# Antibody Recognition of a HicB Family Protein

A tryptophan on a β-strand is the landmark of this site on a HicB family protein. Around it lie neighbouring strands, a loop that runs from charged residues into two glycines, and a helical face that mixes aliphatic and acidic side chains. The binder is an antibody Fv. All structures and binding outcomes described here come from computation, and none has been measured.

Target: MKTFTFKAVVEKDDGKWVAYVAELRDKGGATWGDTREEAIRNLEEVIRLLLEDMEECGELNLFEEKLRKKGVKISLEPFISVTV

Starting Fv: VH: QVQLQESGPGLVKPSETLSLTCTVSGGSITSLMYSWGWIRQPPGKGLEWIGSIYHDGITYYNPSLKSRVTISVDTSKNQFSLKMNSMTAADTAVYYCARESSGYKKNGNYEFTMPFDYWGQGTLVTVSS VL: QSALTQPPSVSGAPGQRVAISCTGSSANVSPRSIFHWYQQLPRTAPKLLIYGSSVRPSGVPDRFSGSQSGTSASLVITGLQPEDEADYFCQSTRLSTQITVFGTGTKVTVL

Predicted complex (target, then binder):
Amino acid sequence: MKTFTFKAVVEKDDGKWVAYVAELRDKGGATWGDTREEAIRNLEEVIRLLLEDMEECGELNLFEEKLRKKGVKISLEPFISVTV
Amino acid sequence: QVQLQESGPGLVKPSETLSLTCTVSGGSITSLMYSWGWIRQPPGKGLEWIGSIYHDGITYYNPSLKSRVTISVDTSKNQFSLKMNSMTAADTAVYYCARESSGYKKNGNYEFTMPFDYWGQGTLVTVSS
Amino acid sequence: QSALTQPPSVSGAPGQRVAISCTGSSANVSPRSIFHWYQQLPRTAPKLLIYGSSVRPSGVPDRFSGSQSGTSASLVITGLQPEDEADYFCQSTRLSTQITVFGTGTKVTVL
């Protein structure tokens, strides 16, 4: 079990809130919500689904290497994904 | 309400390049809530996804078409475009542009989805010598 | 495989139930895949009918329902109406690749 920590971007967009992380932009890792908090919760779920799908298709290890090169933290200890 | 309209030539000669433009009105393409896709349908046949683009240029292509397709966006005109090289008779089809939406709330639960929720009317492109 | 498999046609009398299957392979779907359904009336653009495997957009009658089991999905039309005569397509997008695949299409005929 691995913990990924990303820096989230959360912006207001035409009455909704859009949330994304830069590291997943090339995989459609953006979402939205009616409130800032909802957008953040939705982003966490989207990231979880994307990472699980990468693991299923055998691409998670390559993605982990890209993240390490960009200084993203990957932990085998406390399993907390923090999106802000 | 958001509307999409395809424009471009209806006739293309074999081996030439198809160029189509989709104009978006009633909403902006500069949102990461949506991507913008091209889908085609040969007469009497099924739908084939060509590719999709976000306004910041991130693009996804059907692997079987990728070598000859380019999708681009012009945010100042609220438009996105399709270029397809080396056209053949097999490329004769109705070409649709469509908006792809991410994320929908369902009964207090969020579900990540990517449906095409708005479609253009389609434009027939015939490849004929 | 570049397409999800659907039966070419199904038929039913008005008021009857028809079901349309949509089956993926490991090449184009994963256990995380979610299916969408589109209705295409003659000479018109496709219209979103079901998304998220089972959710009806506003304006879609409740006689249309969708479900998913693994890498397969099903669309059911109960109380079949003459206006339901159309082509129906499923769609799935692989999350990690963002590659979208449509089904082969099913023509529904109302007898």

HC and LC mark residues of the antibody's heavy and light chains, and residues without a chain label belong to the target. Numbering is sequential along each chain shown. Each mutant is built on the best design so far and compared with it. Modelled contacts can vary a little even for the same design.

Mutant 1. HC L32I alters a CDR-H1 leucine that rests on Tyr20 and Arg25, and HC S102Y enlarges a CDR-H3 serine that grazes Ala30 and Trp32. Computed binding goes down, and the starting design stays. HC Ile32 lies on Val18 and Tyr20, while HC Tyr102 meets Gly28 and hydrogen-bonds to Trp32 through its backbone. HC Lys105 loses its salt bridge to Glu38, so the added bulk may be disturbing CDR-H3.

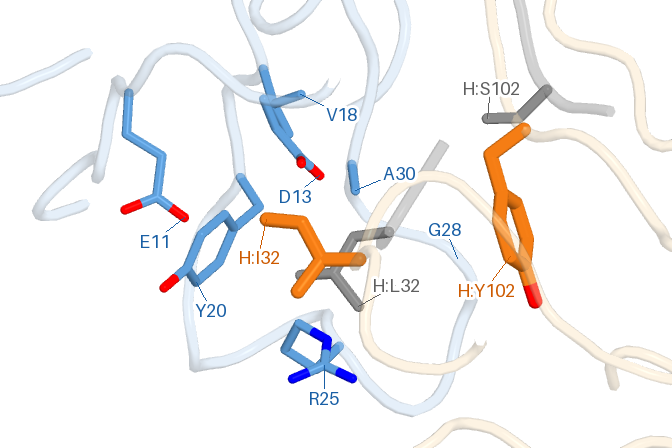
HC L32I and S102Y near Val18, Tyr20, Arg25 and Gly28, with old side chains gray, new ones orange and target residues blue. Here and below, any dashes link polar atoms that lie close in one sampled model; a bond that most other predictions lack is treated as absent in the text.

Mutant 2. The swaps are HC M33R, T59A and F112Y. HC Met33 covers Lys16, Val18 and Trp32, HC Phe112 touches Val46, and HC Thr59 has no lasting contact. Predicted binding is stronger, and all three are carried forward. HC Arg33 keeps the methionine's contacts and adds a salt bridge to Asp13, while HC Tyr112 stays on Val46. Arginine's hydrocarbon stem and charged tip plausibly suit a greasy patch with an acidic rim, though the other swaps may contribute.

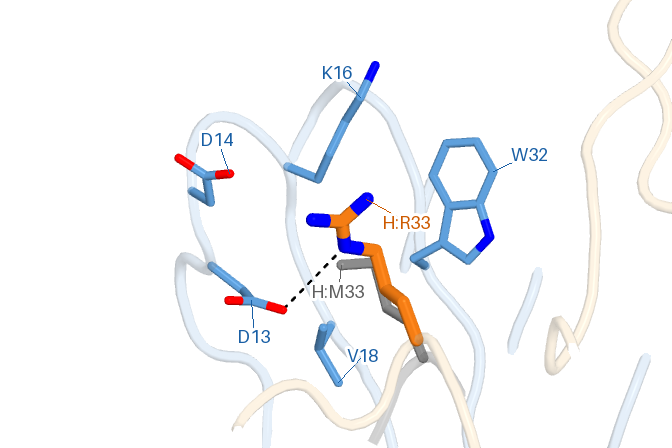
HC M33R beside Asp13, Lys16, Val18 and Trp32.

Mutant 3. HC L32I, at the leucine on Val18 and Tyr20, is combined with HC Y54F and I58L, at two CDR-H2 residues flanking Arg25. The set is predicted to destabilize the complex and is dropped. HC Ile32 and HC Leu58 each reach an extra residue, but HC Phe54 only brushes Arg25. The salt bridges from HC Arg33 to Asp13 and from LC Arg94 to Asp53 disappear, which may outweigh the new packing and several new hydrogen bonds.

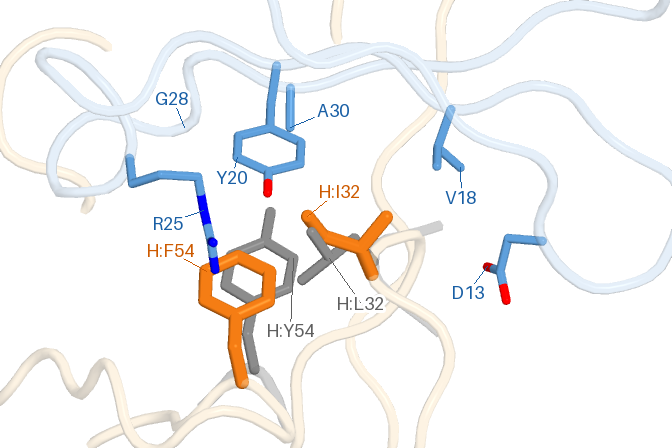
HC L32I and Y54F near Val18, Tyr20 and Arg25.

Mutant 4. This mutant carries HC S31T and G103A with LC S30R and R94K. HC Ser31 hydrogen-bonds to Asp13, and the HC Gly103 backbone to Trp32. LC Ser30 and LC Arg94 hold Asp53 by a hydrogen bond and a salt bridge, respectively. The modelled interaction gets weaker, so none is kept. HC Thr31 retains its bond, but the HC Ala103 backbone switches to Thr31 of the target. LC Arg30 pairs with Asp53 and Glu56, whereas LC Lys94 hardly reaches Asp53. Placement of the positive charge seems to matter, although the CDR-H3 shift could also be responsible.

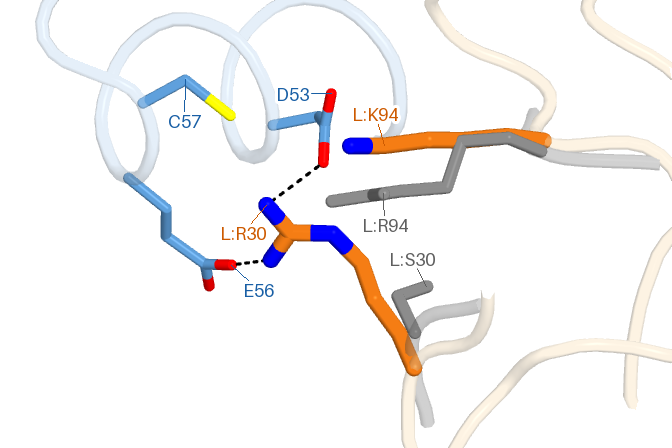
LC S30R and R94K near Asp53, Glu56 and Cys57, with the old binder laid onto the new pose.

Mutant 5. HC Y54W, Y60N and Y110F come together with LC L95Q. HC Tyr54 leans on Arg25, HC Tyr60 bonds to the backbone of Arg25 and Gly28, and HC Tyr110 bonds to Thr31 while covering Asn42 and Val46. LC Leu95 lies against Asp53. Computed binding is essentially unchanged, and mutant 2 stands. HC Trp54 stays on Arg25, HC Asn60 bonds to the Asp26 backbone, and LC Gln95 moves to Leu50. HC Phe110 gives up the hydrogen bond but extends to Glu45 and Leu49, perhaps an even trade.

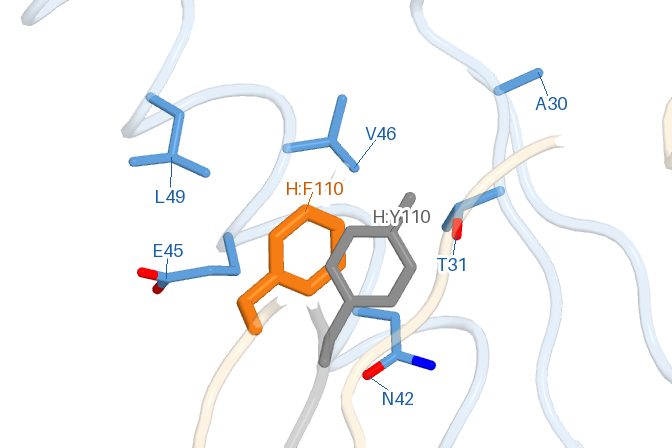
HC Y110F among Thr31, Asn42, Glu45, Val46 and Leu49.

Mutant 6. HC K105H, HC Y112E and LC Q98E replace, in turn, a lysine paired with Glu38, a ring on Val46, and a glutamine bonded to the Lys27 backbone. Predicted binding is weaker, and the swaps are discarded. HC His105 turns to Trp32, HC Glu112 finds no stable partner, and LC Glu98 touches only Gly28. The bridge from HC Arg33 to Asp13 also goes. A carboxylate is probably a poor match for valine, and added negative charge for so acidic a site.

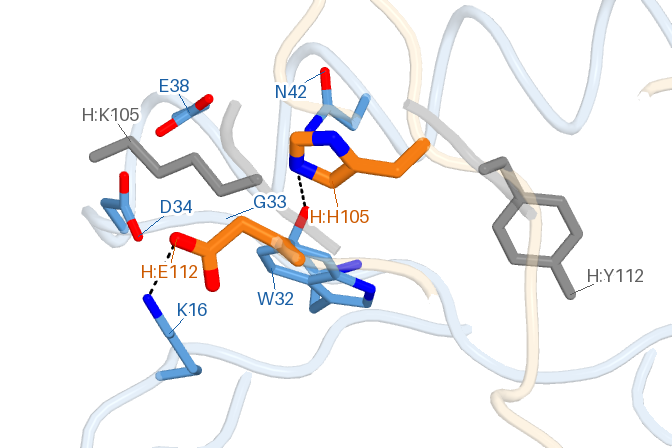
HC K105H and Y112E near Trp32, Glu38 and Asn42, with the old binder laid onto the new pose.

Mutant 7. The swaps are HC S31P, R33W, I58A and S102T. HC Ser31 and HC Arg33 both engage Asp13, HC Ile58 touches Arg25, and HC Ser102 skims Ala30. Computed binding goes down, leaving mutant 2 in place. HC Trp33 still covers Lys16, Val18 and Trp32, and HC Thr102 behaves like the serine, but HC Pro31 and HC Ala58 lose hold of the target. Leaving Asp13 without either polar partner is a likely cost.

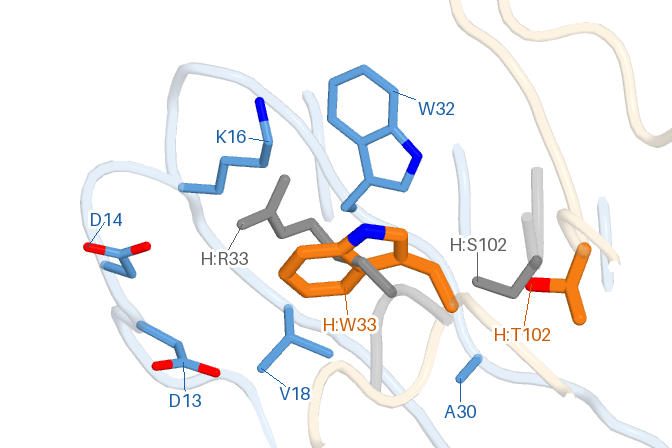
HC R33W and S102T near Asp13, Val18, Ala30 and Trp32.

Mutant 8. HC S31Y and R33K change the two partners of Asp13, while LC S30F and S96G change two serines bonded to Asp53. The modelled interaction gets much weaker, and the mutant is set aside. HC Tyr31 merely lies against Asp13 and Asp14, and HC Lys33, despite its charge, keeps only Trp32. LC Phe30 loses contact and LC Gly96 nearly does. Stripping polar bonds from both aspartates at once probably explains the size of the drop.

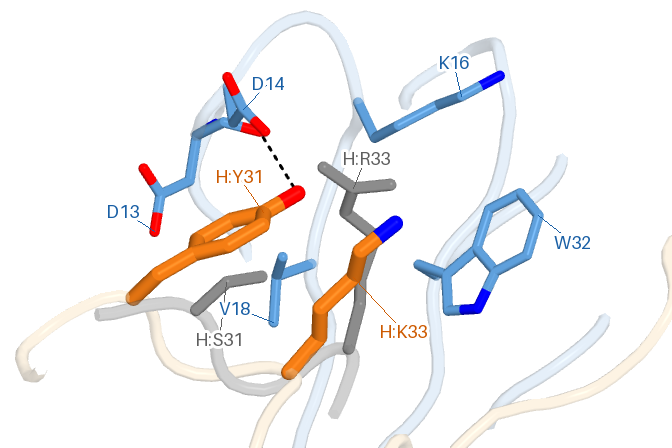
HC R33K and S31Y near Asp13, Asp14 and Trp32.

Mutant 9. HC R33M returns the arginine that pairs with Asp13 to methionine, and HC Y112S shrinks the tyrosine on Val46. The pair is predicted to destabilize the complex and is not kept. HC Met33 preserves the packing on Lys16, Val18 and Trp32 without the salt bridge, and HC Ser112 scarcely reaches Val46 or Leu49. Either loss could account for the result.

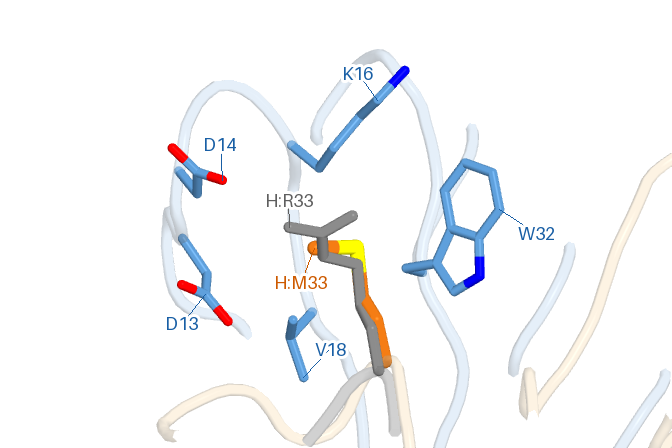
HC R33M beside Asp13, Lys16, Val18 and Trp32.

Mutant 10. HC Y60F removes the hydroxyl from a tyrosine bonded to the backbone of Arg25 and Gly28. LC S96H replaces a CDR-L3 serine that holds Asp53 through both backbone and side chain. Computed binding goes up, making this the best design so far. HC Phe60 lies on Asp26 and Lys27 without those bonds. LC His96 keeps both bonds to Asp53, adds one to Glu59, and fits against Met54 and Cys57. A ring that both packs and donates hydrogen bonds is the likelier source of the gain, though neither swap is tested alone.

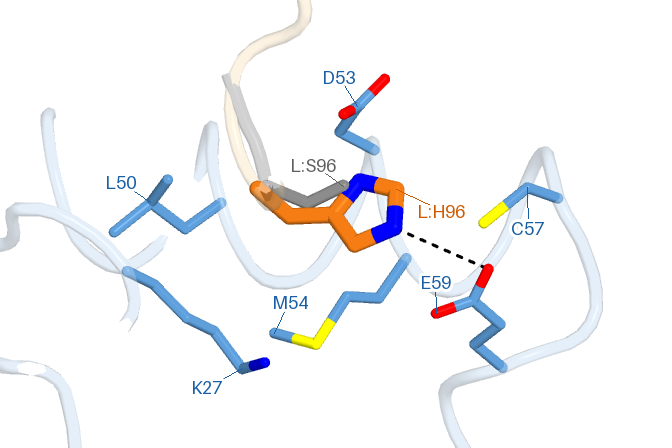
LC S96H among Asp53, Met54, Cys57 and Glu59.

Mutant 11. HC S102R, K105Y and Y110H accompany LC L95I. HC Ser102 grazes Ala30, HC Lys105 pairs with Asp34 and Glu38, HC Tyr110 spans Thr31, Asn42 and Val46, and LC Leu95 touches Asp53. Predicted binding holds level, so mutant 10 stays. HC Tyr105 hydrogen-bonds to Glu38 and the Asp34 backbone, HC His110 to Thr31 and Asn42, and the HC Arg102 backbone to Trp32. LC Ile95 adds Leu49 and Leu50. These contacts apparently make up for the lost salt bridges.

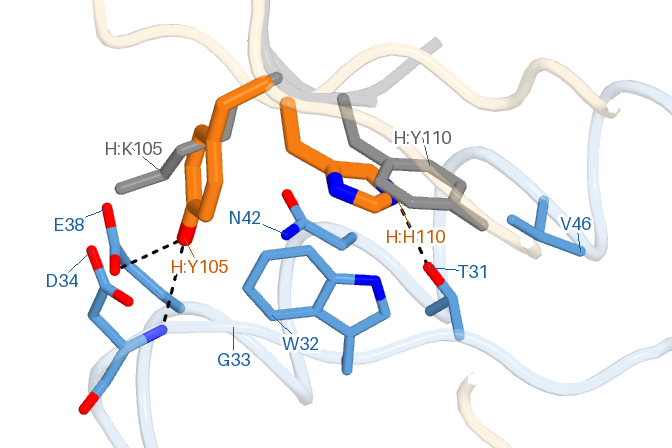
HC Y110H and K105Y near Thr31, Asp34, Glu38 and Asn42.

Mutant 12. The swaps are HC L32D, R33I and F60L with LC S30M. HC Leu32 rests on Tyr20 and Arg25, HC Arg33 spans Asp13 to Trp32, HC Phe60 covers Asp26 and Lys27, and LC Ser30 bonds to Asp53. Computed binding goes down sharply, and all four are dropped. HC Asp32 sits close to Glu11, where like charges should repel. HC Ile33 keeps only Val18, HC Leu60 only Asp26, and LC Met30 trades its hydrogen bond for a touch on Cys57. The penalties probably accumulate.

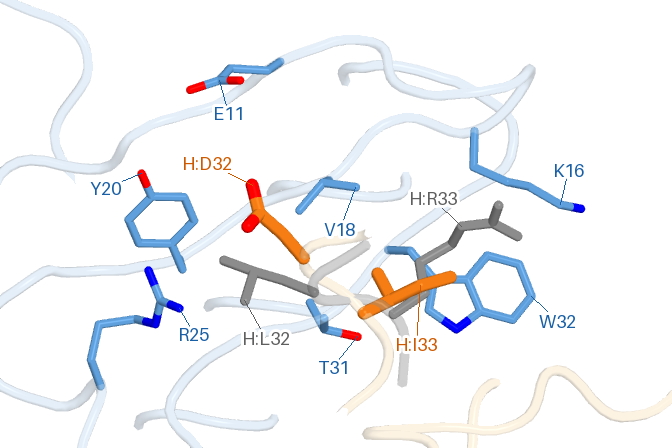
HC L32D and R33I near Glu11, Val18 and Tyr20.

Mutant 13. HC I58Y alters the isoleucine against Arg25, while HC S35Q, HC G108S and LC I34Y alter residues with no lasting target contact. The modelled interaction gets stronger, and this becomes the best design so far. HC Tyr58 covers both Arg25 and Asp26, and the other three still make no steady contact. Elsewhere, HC Tyr54 gains Ala30 and LC Arg32 gains Leu49. The broader ring may help, or the other swaps may adjust the antibody's loops indirectly.

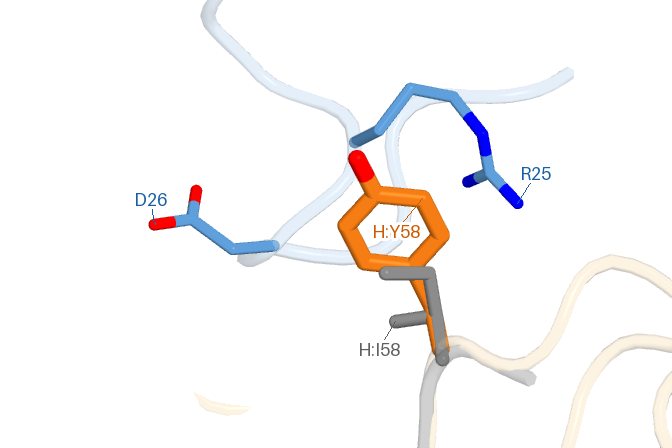
HC I58Y beside Arg25 and Asp26.

Mutant 14. HC Y58I reverses the swap that put a ring on Arg25 and Asp26, alongside LC N28D and I99V, both at non-contacting positions. Computed binding barely moves, and mutant 13 is retained. HC Ile58 touches Arg25 alone, and the LC positions remain out of contact. This suggests that the tyrosine is dispensable and does not by itself explain the previous gain.

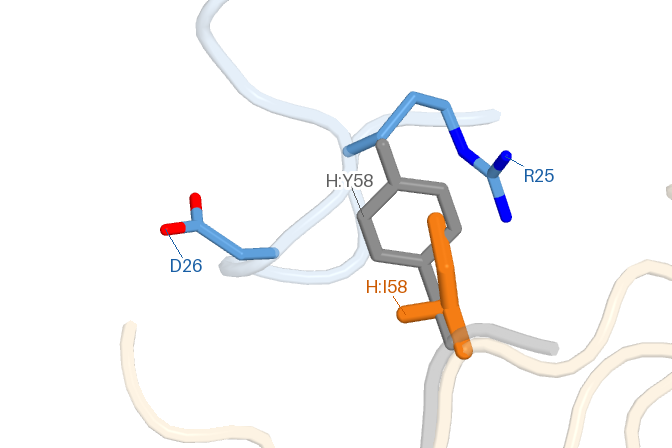
HC Y58I beside Arg25 and Asp26.

Mutant 15. HC L32M and R33M are joined by LC H96R. HC Leu32 rests on Val18 and Tyr20, HC Arg33 now pairs with both Asp13 and Asp14, and LC His96 bonds to Asp53 and Glu59. Predicted binding is far weaker, so the swaps are abandoned. HC Met32 spreads to Arg25 and Ala30, and LC Arg96 forms salt bridges to Asp53 and Glu59. However, HC Met33 loses both aspartates and Val18, LC Ser30 releases Asp53, and HC Tyr110 and HC Tyr112 leave Val46 and Leu49, respectively. New ion pairs seem unable to repay such widespread losses.

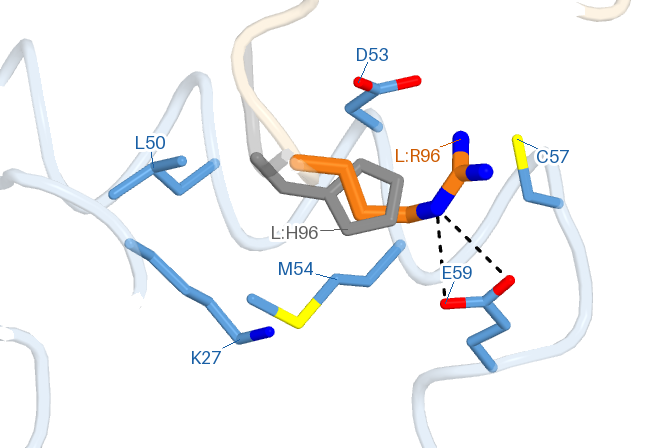
LC H96R among Asp53, Met54, Cys57 and Glu59.

Mutant 16. LC V55N in CDR-L2 and LC I99V in CDR-L3 change residues that have no steady hold on the target. The modelled interaction stays about the same, and neither is adopted. The new side chains also make no lasting contact, which fits the neutral result, although HC Tyr54 slips off Ala30.

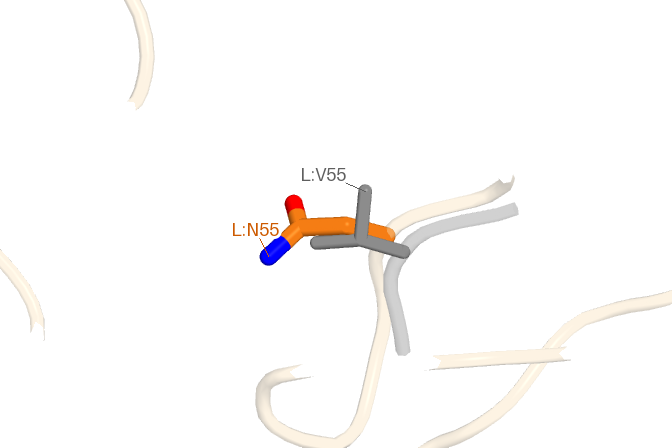
LC V55N, with no target residue close enough to be drawn.

Mutant 17. HC R33Y and G103A come with LC R32L. HC Arg33 pairs with Asp13 and Asp14, the HC Gly103 backbone bonds to Trp32, and LC Arg32 pairs with Glu52 while lying on Leu49. The combination is predicted to destabilize the complex severely and is discarded. HC Tyr33 and LC Leu32 still touch the target but cannot form salt bridges. HC Ala103 loses the backbone bond, and HC Ser31 lets go of Asp13. Losing polar anchors across the site is the probable cause.

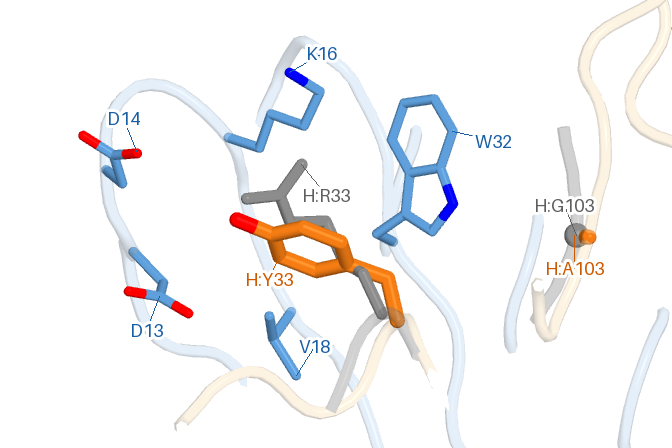
HC R33Y and G103A near Asp13, Asp14 and Trp32.

Mutant 13 is the best design overall, with a confidently modelled interface and far stronger predicted binding than the start. It carries HC M33R, S35Q, I58Y, T59A, Y60F, G108S and F112Y, together with LC I34Y and S96H.

Final Fv: VH: QVQLQESGPGLVKPSETLSLTCTVSGGSITSLRYQWGWIRQPPGKGLEWIGSIYHDGYAFYNPSLKSRVTISVDTSKNQFSLKMNSMTAADTAVYYCARESSGYKKNSNYEYTMPFDYWGQGTLVTVSS VL: QSALTQPPSVSGAPGQRVAISCTGSSANVSPRSYFHWYQQLPRTAPKLLIYGSSVRPSGVPDRFSGSQSGTSASLVITGLQPEDEADYFCQSTRLHTQITVFGTGTKVTVL

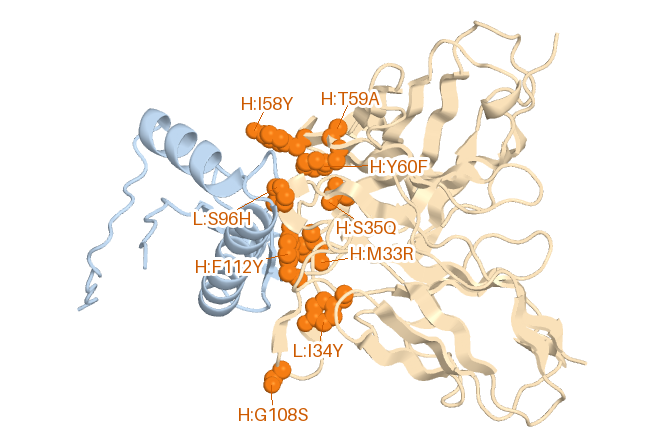
The whole final complex, with the target pale blue, the binder pale orange and side chains that differ from the start as orange spheres.

## What the target wants from a binder

The predictions favor polar anchors on two acidic regions, with packing in between. At the strands, HC Arg33 covers Lys16, Val18 and Trp32 while pairing with Asp13 and Asp14, supported by a hydrogen bond from HC Ser31. Every mutant that replaces this arginine, even with lysine, has weaker predicted binding, though each also carries other swaps. At the helical face, the models favor LC Ser30 and LC Arg94 on Asp53, LC Arg32 on Glu52, and LC His96 between Asp53 and Glu59.

Between these anchors, they favor leucine at HC 32, glycine at HC 103 for the backbone bond to Trp32, and an aromatic ring at HC 112 over Val46. HC Asp56 pairs with Arg25 in both the starting and final models, but its role is untested. HC 58, 60, 105 and 110 and LC 95 appear more tolerant, accepting some alternatives that preserve packing or hydrogen bonding.

The predictions argue against acidic side chains near Glu11 or Val46, against shrinking the ring at HC 112, and against giving up the hydrogen bonds and salt bridges at Asp13 and Asp53 for bulk alone.